The starting design is a 73-residue minibinder, modelled against a lysine-specific metallo-endopeptidase domain-containing protein from Enterobacterales. It lays a short strand alongside a strand of the target and rests its first helix on the neighbouring surface.

Target sequence: MAKTKWPKLPRFFVPLFHCANVYLCRSKEEWQQAEKALGVSLADVSMFNGACRHFFDDVTGENVYLIGVFDNSVSTLVHECAHATFYCCNDVGVTIDTGTANETYCYLLDRMFSAFLPYIKQD

Starting binder: HVASGREAVSSETFRAFQEDVLDEALAHEDDDEEDYIDQNGRRITPREYARQMAADRPALAAYLEQQLAARRQ

Structure prediction before any mutation:
């Protein structure tokens, strides 16, 4: 049985809570390869500029967030990082409301976006 | 709809992907690649990245040590 190898992807380890690794796919090919390596059903991303999926180890509960930016767009990157940051807050029990939770969300989004921004080439 | 937002991956498959990540990092440890970033946005060596991934993961740490030992031969 052929086993699909995990592609080489930029990685961001979520600070503060250490609850997840986040991986950036910059092409639909990398995205499909990552999905195959995780043994999950393939999402149809043919018509999308970006994607975000949330996986976990069914025994340990360890999380992986997979984000895709397929149009080399900074706007798409921030959009998908926002999705992943919502996953993070949900996984660790941080409520996103008008209170102090807004600062946690903003910090995590800022760090994640800043980590991945150098890998996006905008021409 | 993914209302819960989380999709299960079998632990066996999850471990295999983690081993692939470590193998890739170690295969490039002598390169000038800067693709490995820590939790603070700092670039780190592939070996340090592998150690951080394996932290608090005894089975993955054992795998990492096995791979490091094999490469020293």
């Amino acid at each position: 049985m052929a086993k699909t190898k995990w592609p080489k992807l930029p990685r961001f380890f979520v600070p503060l809570f250490h609850c997840a690794n986040v991986y950036l796919c910059r092409s639909k090919e990398e995205w499909q390869q990552a999905e195959k390596a995780l043994g999950v059903s393939l999402a149809d991303v043919s018509m999308f500029n970006g994607a975000c999926r949330h996986f976990f180890d069914d025994v340990t509960g360890e999380n992986v967030y997979l984000i895709g930016v397929f149009d080399n767009s900074v706007s798409t990157l921030v959009h998908e990082c926002a999705h992943a940051t919502f996953y993070c807050c949900n996984d660790v029990g941080v409520t996103i409301d008008t209170g102090t939770a807004n600062e946690t969300y903003c910090y995590l989004l800022d760090r994640m976006f800043s980590a991945f921004l150098p890998y996006i080439k905008q021409d | 709809h993914v209302a819960s937002g989380r999709e299960a991956v079998s632990s066996e498959t999850f471990r295999a992907f983690q081993e692939d990540v470590l193998d890739e990092a170690l295969a490039h440890e002598d390169d000038d690649e800067e693709d490995y970033i820590d939790q603070n946005g700092r670039r780190i060596t592939p070996r340090e990245y592998a150690r951080q991934m394996a932290a608090d993961r005894p089975a993955l740490a054992a795998y990492l040590e096995q791979q490091l030992a094999a490469r020293r031969q």

Binder Glu7 and Val9 pair their backbones with the target's His54 to Asp58 stretch, while binder Arg6 forms a salt bridge with target Asp91. From the helix, Phe14, Phe17 and Val21 cover a largely hydrophobic target patch that includes Trp6, Leu38, Phe56 and Val64.

All structures and binding effects here are predicted by computation, not measured. Each candidate makes substitutions in the running best binder and is compared with it.

## Candidate 1

Q: What do F14S, F17M, D20E and E34R do to the starting design?

A: They make it a poorer predicted binder. Phe14 lies against target Phe56, Asp57, Glu62 and Val64, whereas serine only grazes Asp57. Met17 keeps target Trp6 and Tyr23 but loses Leu38 and Val64. Glu20 retains the hydrogen bond to target Trp6, and Arg34 gives up a faint contact. Reduced hydrophobic cover is the likeliest cost.

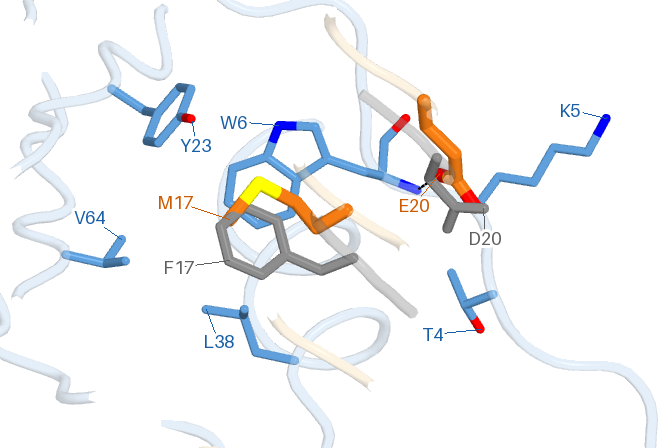
F17M and D20E near target Trp6, Tyr23, Leu38 and Val64, with old side chains gray, new ones orange and target residues blue. Throughout, dashed lines are the polar contacts of just the one model drawn; only those that persist from model to model count as bonds in the text.

## Candidate 2

Q: How do S10P, D20A and Q39E fare?

A: The result is a better predicted binder, and it becomes the running best. Glu39 trades contact with target Phe13 for a hydrogen bond to target His18. Ala20 leaves target Lys5 and Trp6 for Lys3, which also gains a salt bridge from binder Asp23. Pro10, like the serine, just brushes target Asp58. The new polar contacts may explain the gain, though no substitution is tested alone.

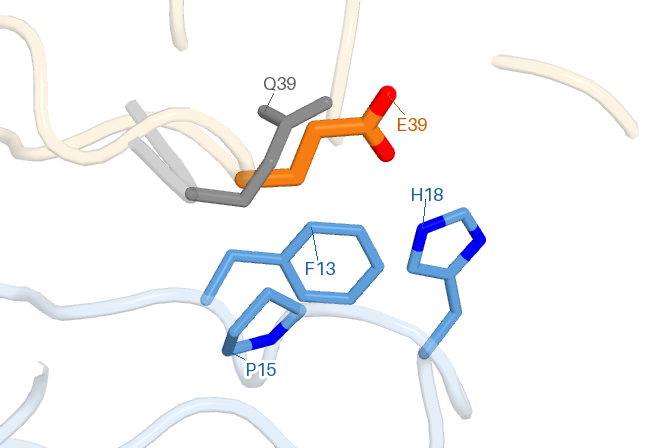
Q39E beside target Phe13, Pro15 and His18.

## Candidate 3

Q: What happens with H1F, F17D, I37F and R43K?

A: This is a far poorer predicted binder, and it cannot be placed reliably on the target. Only the old contacts offer clues: His1 hydrogen-bonds to target Glu80 and His83, Ile37 fits against target Phe12 and Ala115, and Arg43 hydrogen-bonds to target Tyr119. Replacing Phe17 with a charge among target Trp6, Leu38 and Val64 is also plausibly costly.

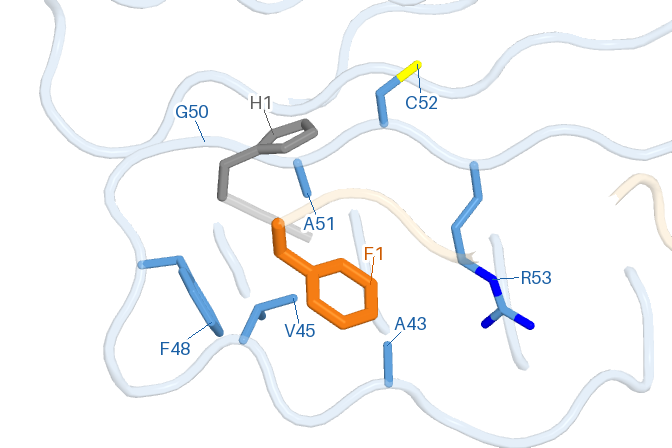
H1F with target Phe48, Ala51, Cys52 and Arg53.

## Candidate 4

Q: Where do V9I and D35M take the design?

A: To a better predicted binder, so both are carried forward. Ile9 keeps the strand pairing and extends beyond target Phe55 to Leu38 and Val40. Met35 gives up aspartate's salt bridge with target Lys8 but adds target Leu9 and Pro10 to its neighbours. Both substitutions appear to bury more nonpolar surface while preserving backbone hydrogen bonds.

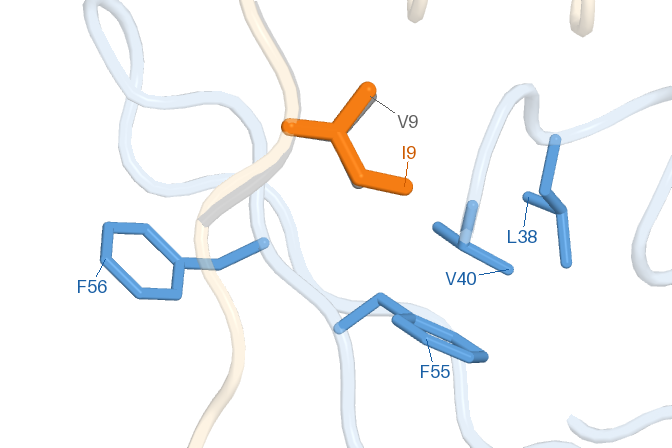
V9I among target Leu38, Val40, Phe55 and Phe56.

## Candidate 5

Q: What is the effect of H28N, E34L, A59R and Q66E?

A: They give a better predicted binder, the new running best. The contacts do not explain why. Asn28 has less contact with target Lys8 than histidine, and binder Glu33 loses its salt bridge to that lysine. Leu34 keeps the backbone hydrogen bond to target Tyr119, while binder positions 59 and 66 have no lasting contact before or after.

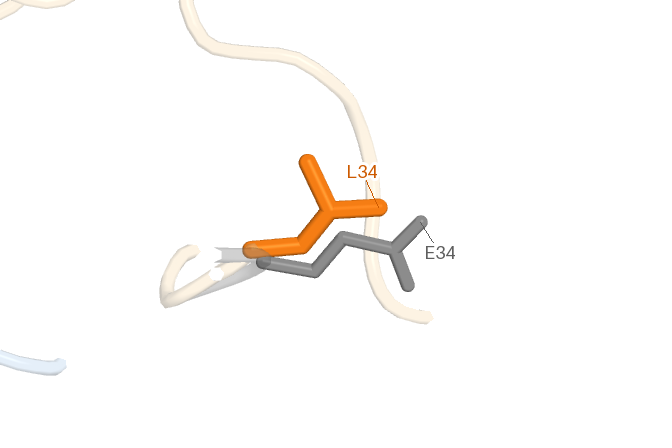
E34L, with no target residue near enough to draw.

## Candidate 6

Q: How does the design respond to H1Q, S11V and E24G?

A: It becomes a far poorer predicted binder. Gln1 loses histidine's hydrogen bonds to target Glu80 and His83. Val11 lacks the hydroxyl that bonds to target Asp57. Gly24 abandons target Trp6, Pro7 and Lys8, and glycine may also loosen the helix. Any of these losses could contribute.

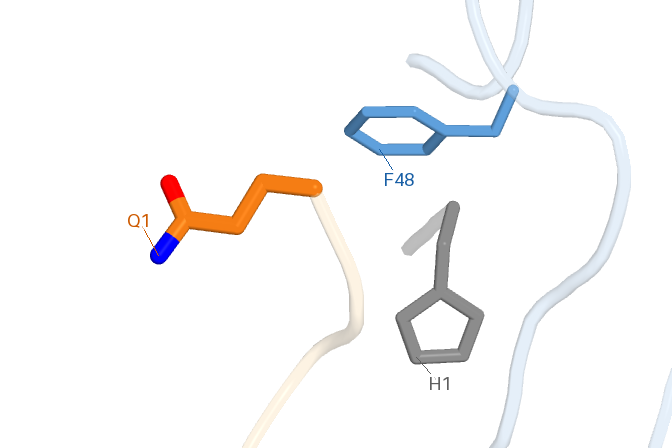
H1Q near target Phe48, with the old binder laid onto the new pose.

## Candidate 7

Q: What comes of R6M, F17L, R43M and R57P?

A: A much poorer predicted binder, with no dependable placement on the target. In the running best, Arg6 bonds to target Gly61, Asn63 and Asp91, Arg43 to target Tyr119, and Arg57 to target Glu62. Methionine and proline cannot reproduce that polar chemistry, and leucine offers less surface than Phe17. The individual costs cannot be separated.

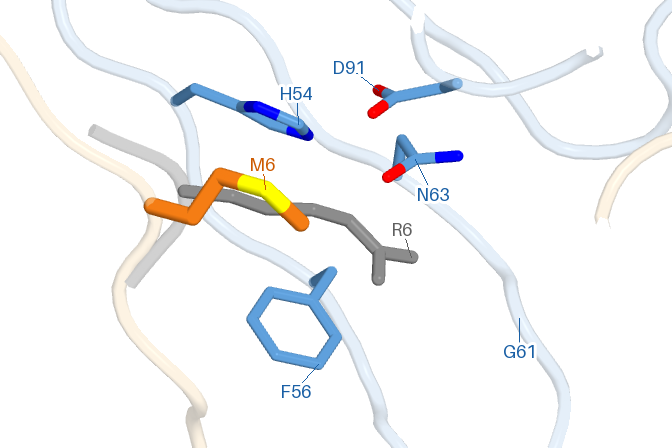
R6M with target His54, Phe56, Gly61, Asn63 and Asp91.

## Candidate 8

Q: What about A3F, R6S, E24L and Y49D?

A: Together they make a far poorer predicted binder. Phe3 gains considerable contact, including target Phe48 and Ala51. Ser6, however, keeps only target His54 from arginine's network, and Leu24 loses target Pro7. Asp49 forms a salt bridge with target Arg11 but drops the hydrogen bond to target Tyr23. The added contacts apparently fail to repay those surrendered.

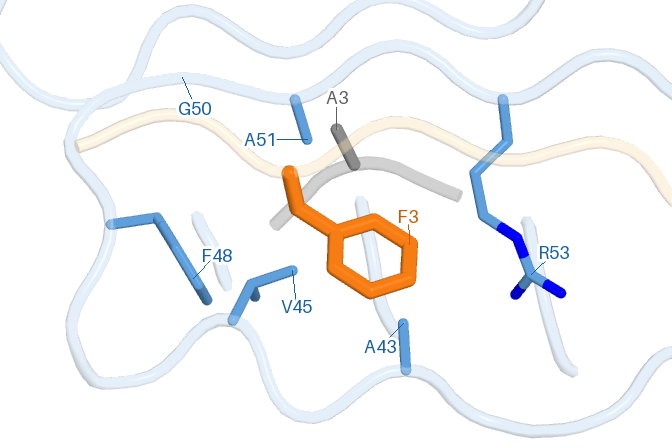
A3F near target Ala43, Phe48, Ala51 and Arg53, with the old binder overlaid on the new pose.

## Candidate 9

Q: How do I9V, A20D, M35D and E39Q compare with the running best?

A: Restoring these starting residues yields a far poorer predicted binder. Val9 no longer reaches target Leu38 and Val40, Asp35 makes only glancing contacts, and Gln39 loses target Pro15 and His18. Asp20 forms salt bridges with target Lys3 and Lys5, but binder Glu19 and Asp23 lose theirs to Lys3. This supports the earlier substitutions as a group.

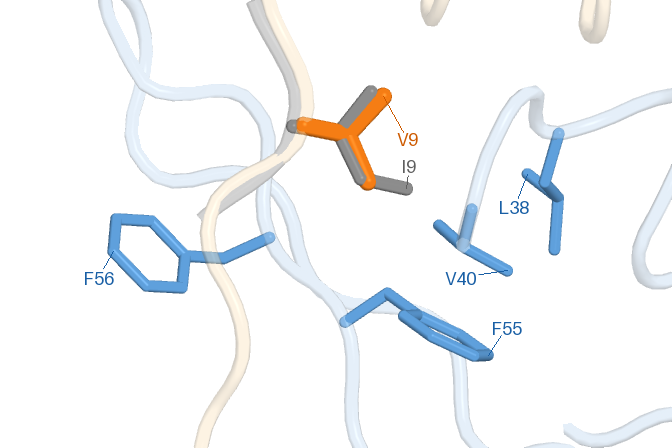
I9V beside target Leu38, Val40, Phe55 and Phe56.

## Candidate 10

Q: What follows from E7K and D31I?

A: The candidate is a far poorer predicted binder. Lys7 keeps its backbone pairing but loses glutamate's salt bridge with target Arg53, and Ile31 loses aspartate's with target Lys8. Binder Ile9 also slips off target Leu38 and Val40. These basic parts of the target seem to prefer acidic partners at the two positions.

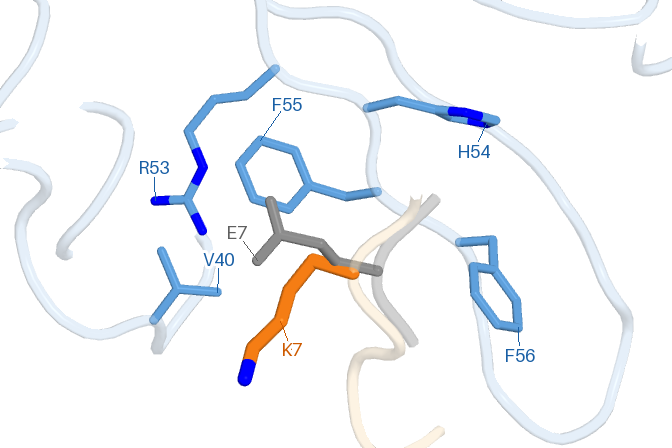
E7K with target Val40, Arg53, His54, Phe55 and Phe56.

## Candidate 11

Q: How do R6K, E24Q, M53R and Y63W turn out?

A: They produce a much poorer predicted binder. Lys6 retains the salt bridge with target Asp91 but not the hydrogen bonds to Gly61 and Asn63, suggesting that arginine's branched tip supplies more than charge. Arg53 of the binder brings a positive charge close to target Arg11. Trp63 loses tyrosine's hydrogen bond to target Lys3, and Gln24 loses target Pro7.

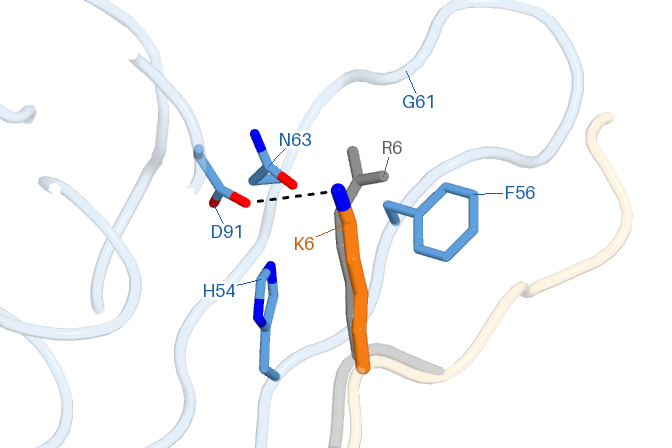
R6K among target His54, Phe56, Gly61, Asn63 and Asp91.

## Candidate 12

Q: What do E19Q and E24M change?

A: The design becomes a poorer predicted binder. Gln19 loses the salt bridge with target Lys3, while Met24 stays against target Trp6 and Lys8 but leaves Pro7. Removing negative charge beside this lysine-rich stretch probably weakens the modelled attraction.

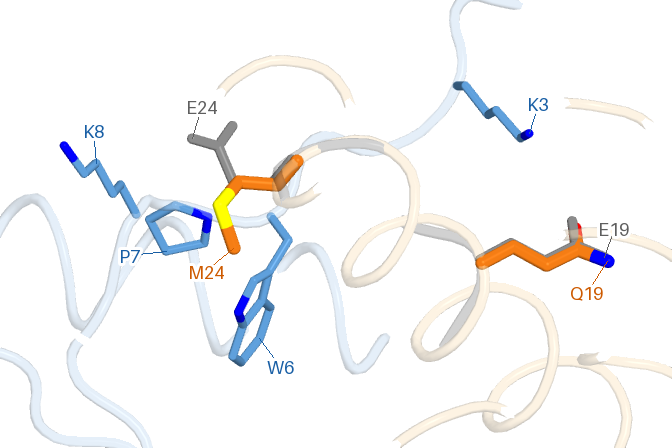
E24M and E19Q near target Lys3, Trp6, Pro7 and Lys8.

## Candidate 13

Q: What happens with A20L, V21K and E39H?

A: A far poorer predicted binder results. Leu20 gains target Thr4 and Ala37, Lys21 adds a hydrogen bond to target Tyr23, and His39 loses target Pro15. Binder Glu19 and Asp23 both lose their salt bridges with target Lys3. Extra bulk and positive charge on the helix may displace the target's N-terminal segment.

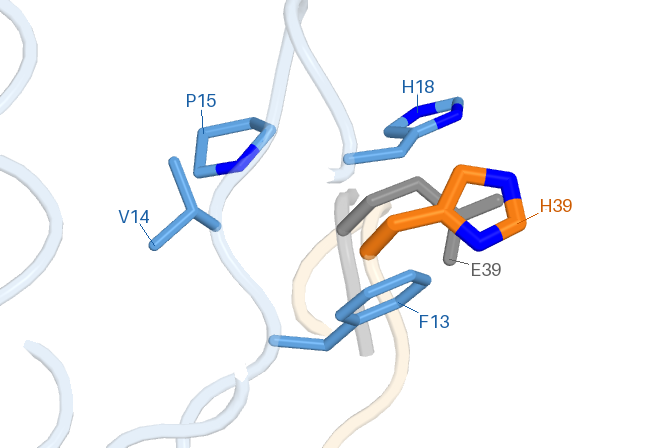
E39H beside target Phe13, Val14, Pro15 and His18.

## Candidate 14

Q: Where do H1T, E7Q, I9K and M35Y lead?

A: To a far poorer predicted binder. Thr1 loses the hydrogen bonds to target Glu80 and His83, and Gln7 turns the salt bridge with target Arg53 into a hydrogen bond. Gln7 and Lys9 also lose backbone pairing with target His54 and Asp58, respectively. Tyr35 keeps methionine's contacts and adds a hydrogen bond to target Arg26, so the frayed strand and altered terminus are likelier causes.

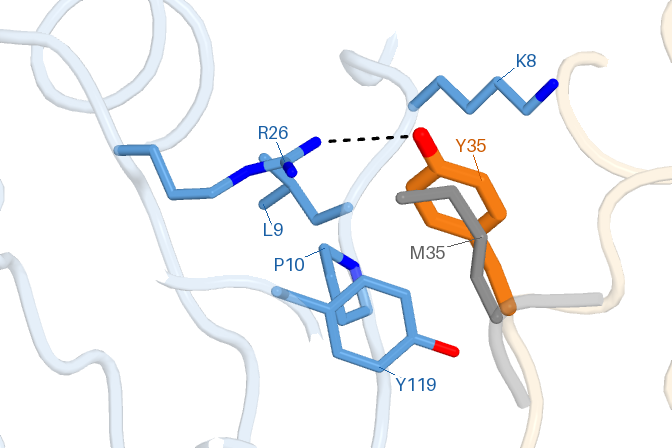
M35Y with target Lys8, Leu9, Pro10, Arg26 and Tyr119.

## Candidate 15

Q: How do A3D, E24P and M35E fare?

A: This is a far poorer predicted binder, and it sits differently on the target. Asp3 gains a hydrogen bond to target Tyr87, but Pro24 and Glu35 lose all stable contact, including with the target's Trp6 to Pro10 stretch. Proline may distort the helix, and glutamate seems ill suited to the nonpolar surface that methionine covers.

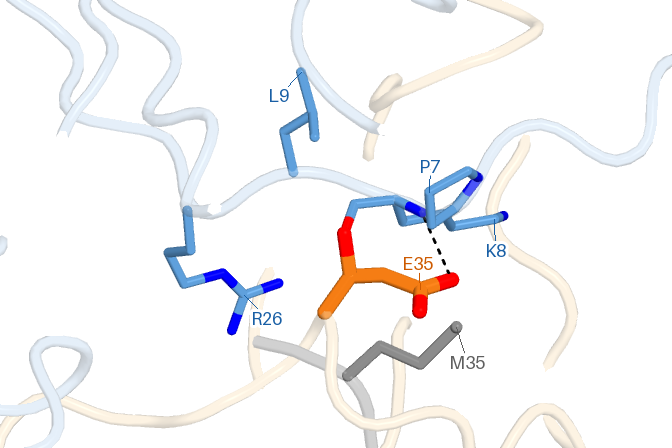
M35E near target Pro7, Lys8, Leu9 and Arg26, with the old binder superimposed on the new pose.

## Candidate 16

Q: What is the effect of S11A, D23N and D31P?

A: They leave a much poorer predicted binder. Ala11 keeps its backbone bond to target Asp58 but loses serine's hydrogen bond to Asp57. Asn23 and Pro31 lose the salt bridges with target Lys3 and Lys8, respectively. These small polar side chains appear to matter collectively.

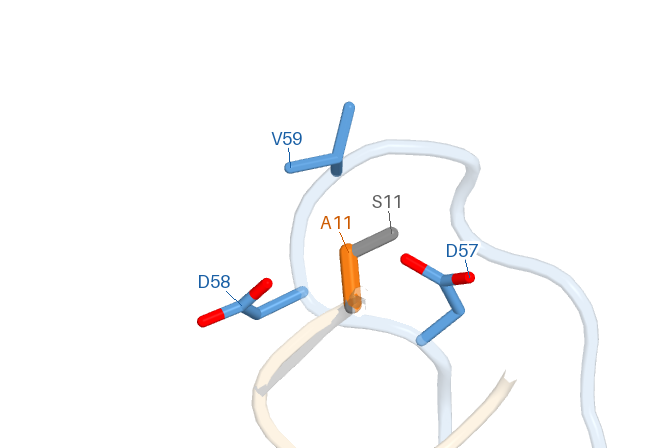
S11A beside target Asp57, Asp58 and Val59.

## Candidate 17

Q: How does the design take A8M and I9K?

A: It becomes a far poorer predicted binder. Met8 adds contact with target Asp58. Lys9 still reaches target Leu38, Val40 and Phe55, but both it and binder Ser11 lose their backbone bonds to Asp58. Lys9 loses the same pairing in candidate 14, suggesting that a charge in this hydrophobic spot unsettles the strand's end.

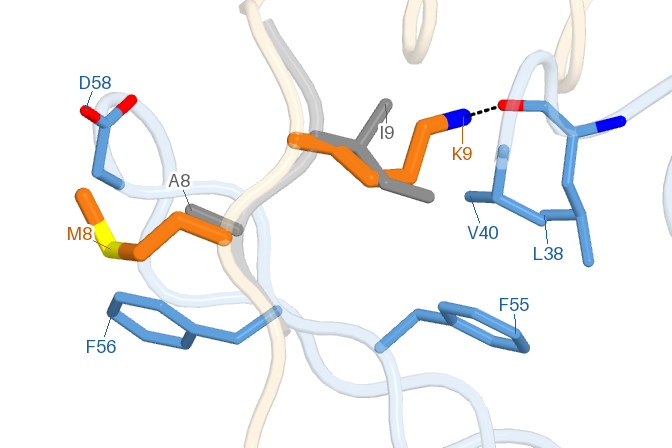
I9K and A8M with target Leu38, Val40, Phe55, Phe56 and Asp58.

## Candidate 18

Q: What comes of I37V and R57D?

A: A poorer predicted binder. Val37 preserves backbone pairing with target Arg11 and Phe13, but the shorter side chain misses target Tyr119. Binder Asp57 loses arginine's salt bridge with target Glu62. Either loss could account for the decline.

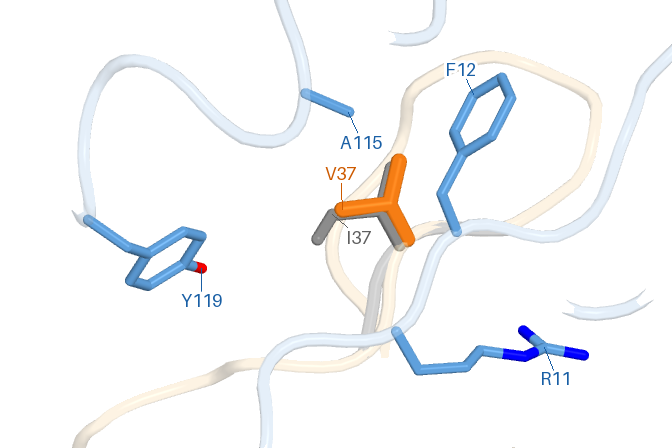
I37V among target Arg11, Phe12, Ala115 and Tyr119.

## What this target wants

The best design overall is candidate 5, a far better predicted binder than the start. It carries V9I, S10P, D20A, H28N, E34L, D35M, Q39E, A59R and Q66E.

Final binder: HVASGREAIPSETFRAFQEAVLDEALANEDDDELMYIDENGRRITPREYARQMAADRPRLAAYLEEQLAARRQ

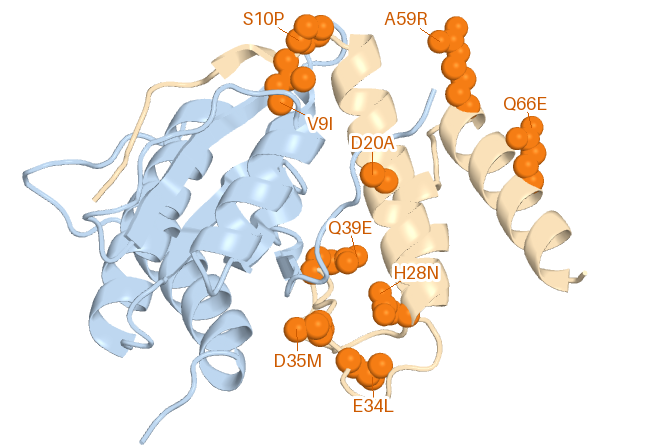
The final complex, with the target pale blue, the binder pale orange and side chains that differ from the start as orange spheres.

Because substitutions always come in groups, preferences at single positions are inferences. The predictions favor backbone pairing backed by hydrophobic side chains. On the binder's strand, that means Ile9 against target Leu38, Val40 and Phe55. In its loop, Met35 and Ile37 pair with the target around Arg11 and Phe13 while covering nonpolar surface. On its helix, aromatic Phe14 and Phe17 suit the patch around target Val64.

Around this core, the predictions favor matched polar partners. Binder His1 bonds to target Glu80 and His83, Arg6 to target Gly61, Asn63 and Asp91, and Ser11 to target Asp57. Binder Glu7 complements target Arg53, and binder Arg57 complements target Glu62. Acids at binder positions 19, 23, 24 and 31 suit the stretch bearing target Lys3 and Lys8.

The predictions disfavor designs with lysine at binder position 7 or 9, an acid at 17 or 35, glycine or proline at 24, or a replacement for Arg6. They tend to reward added contact only when the existing backbone pairing and most of the salt bridges survive.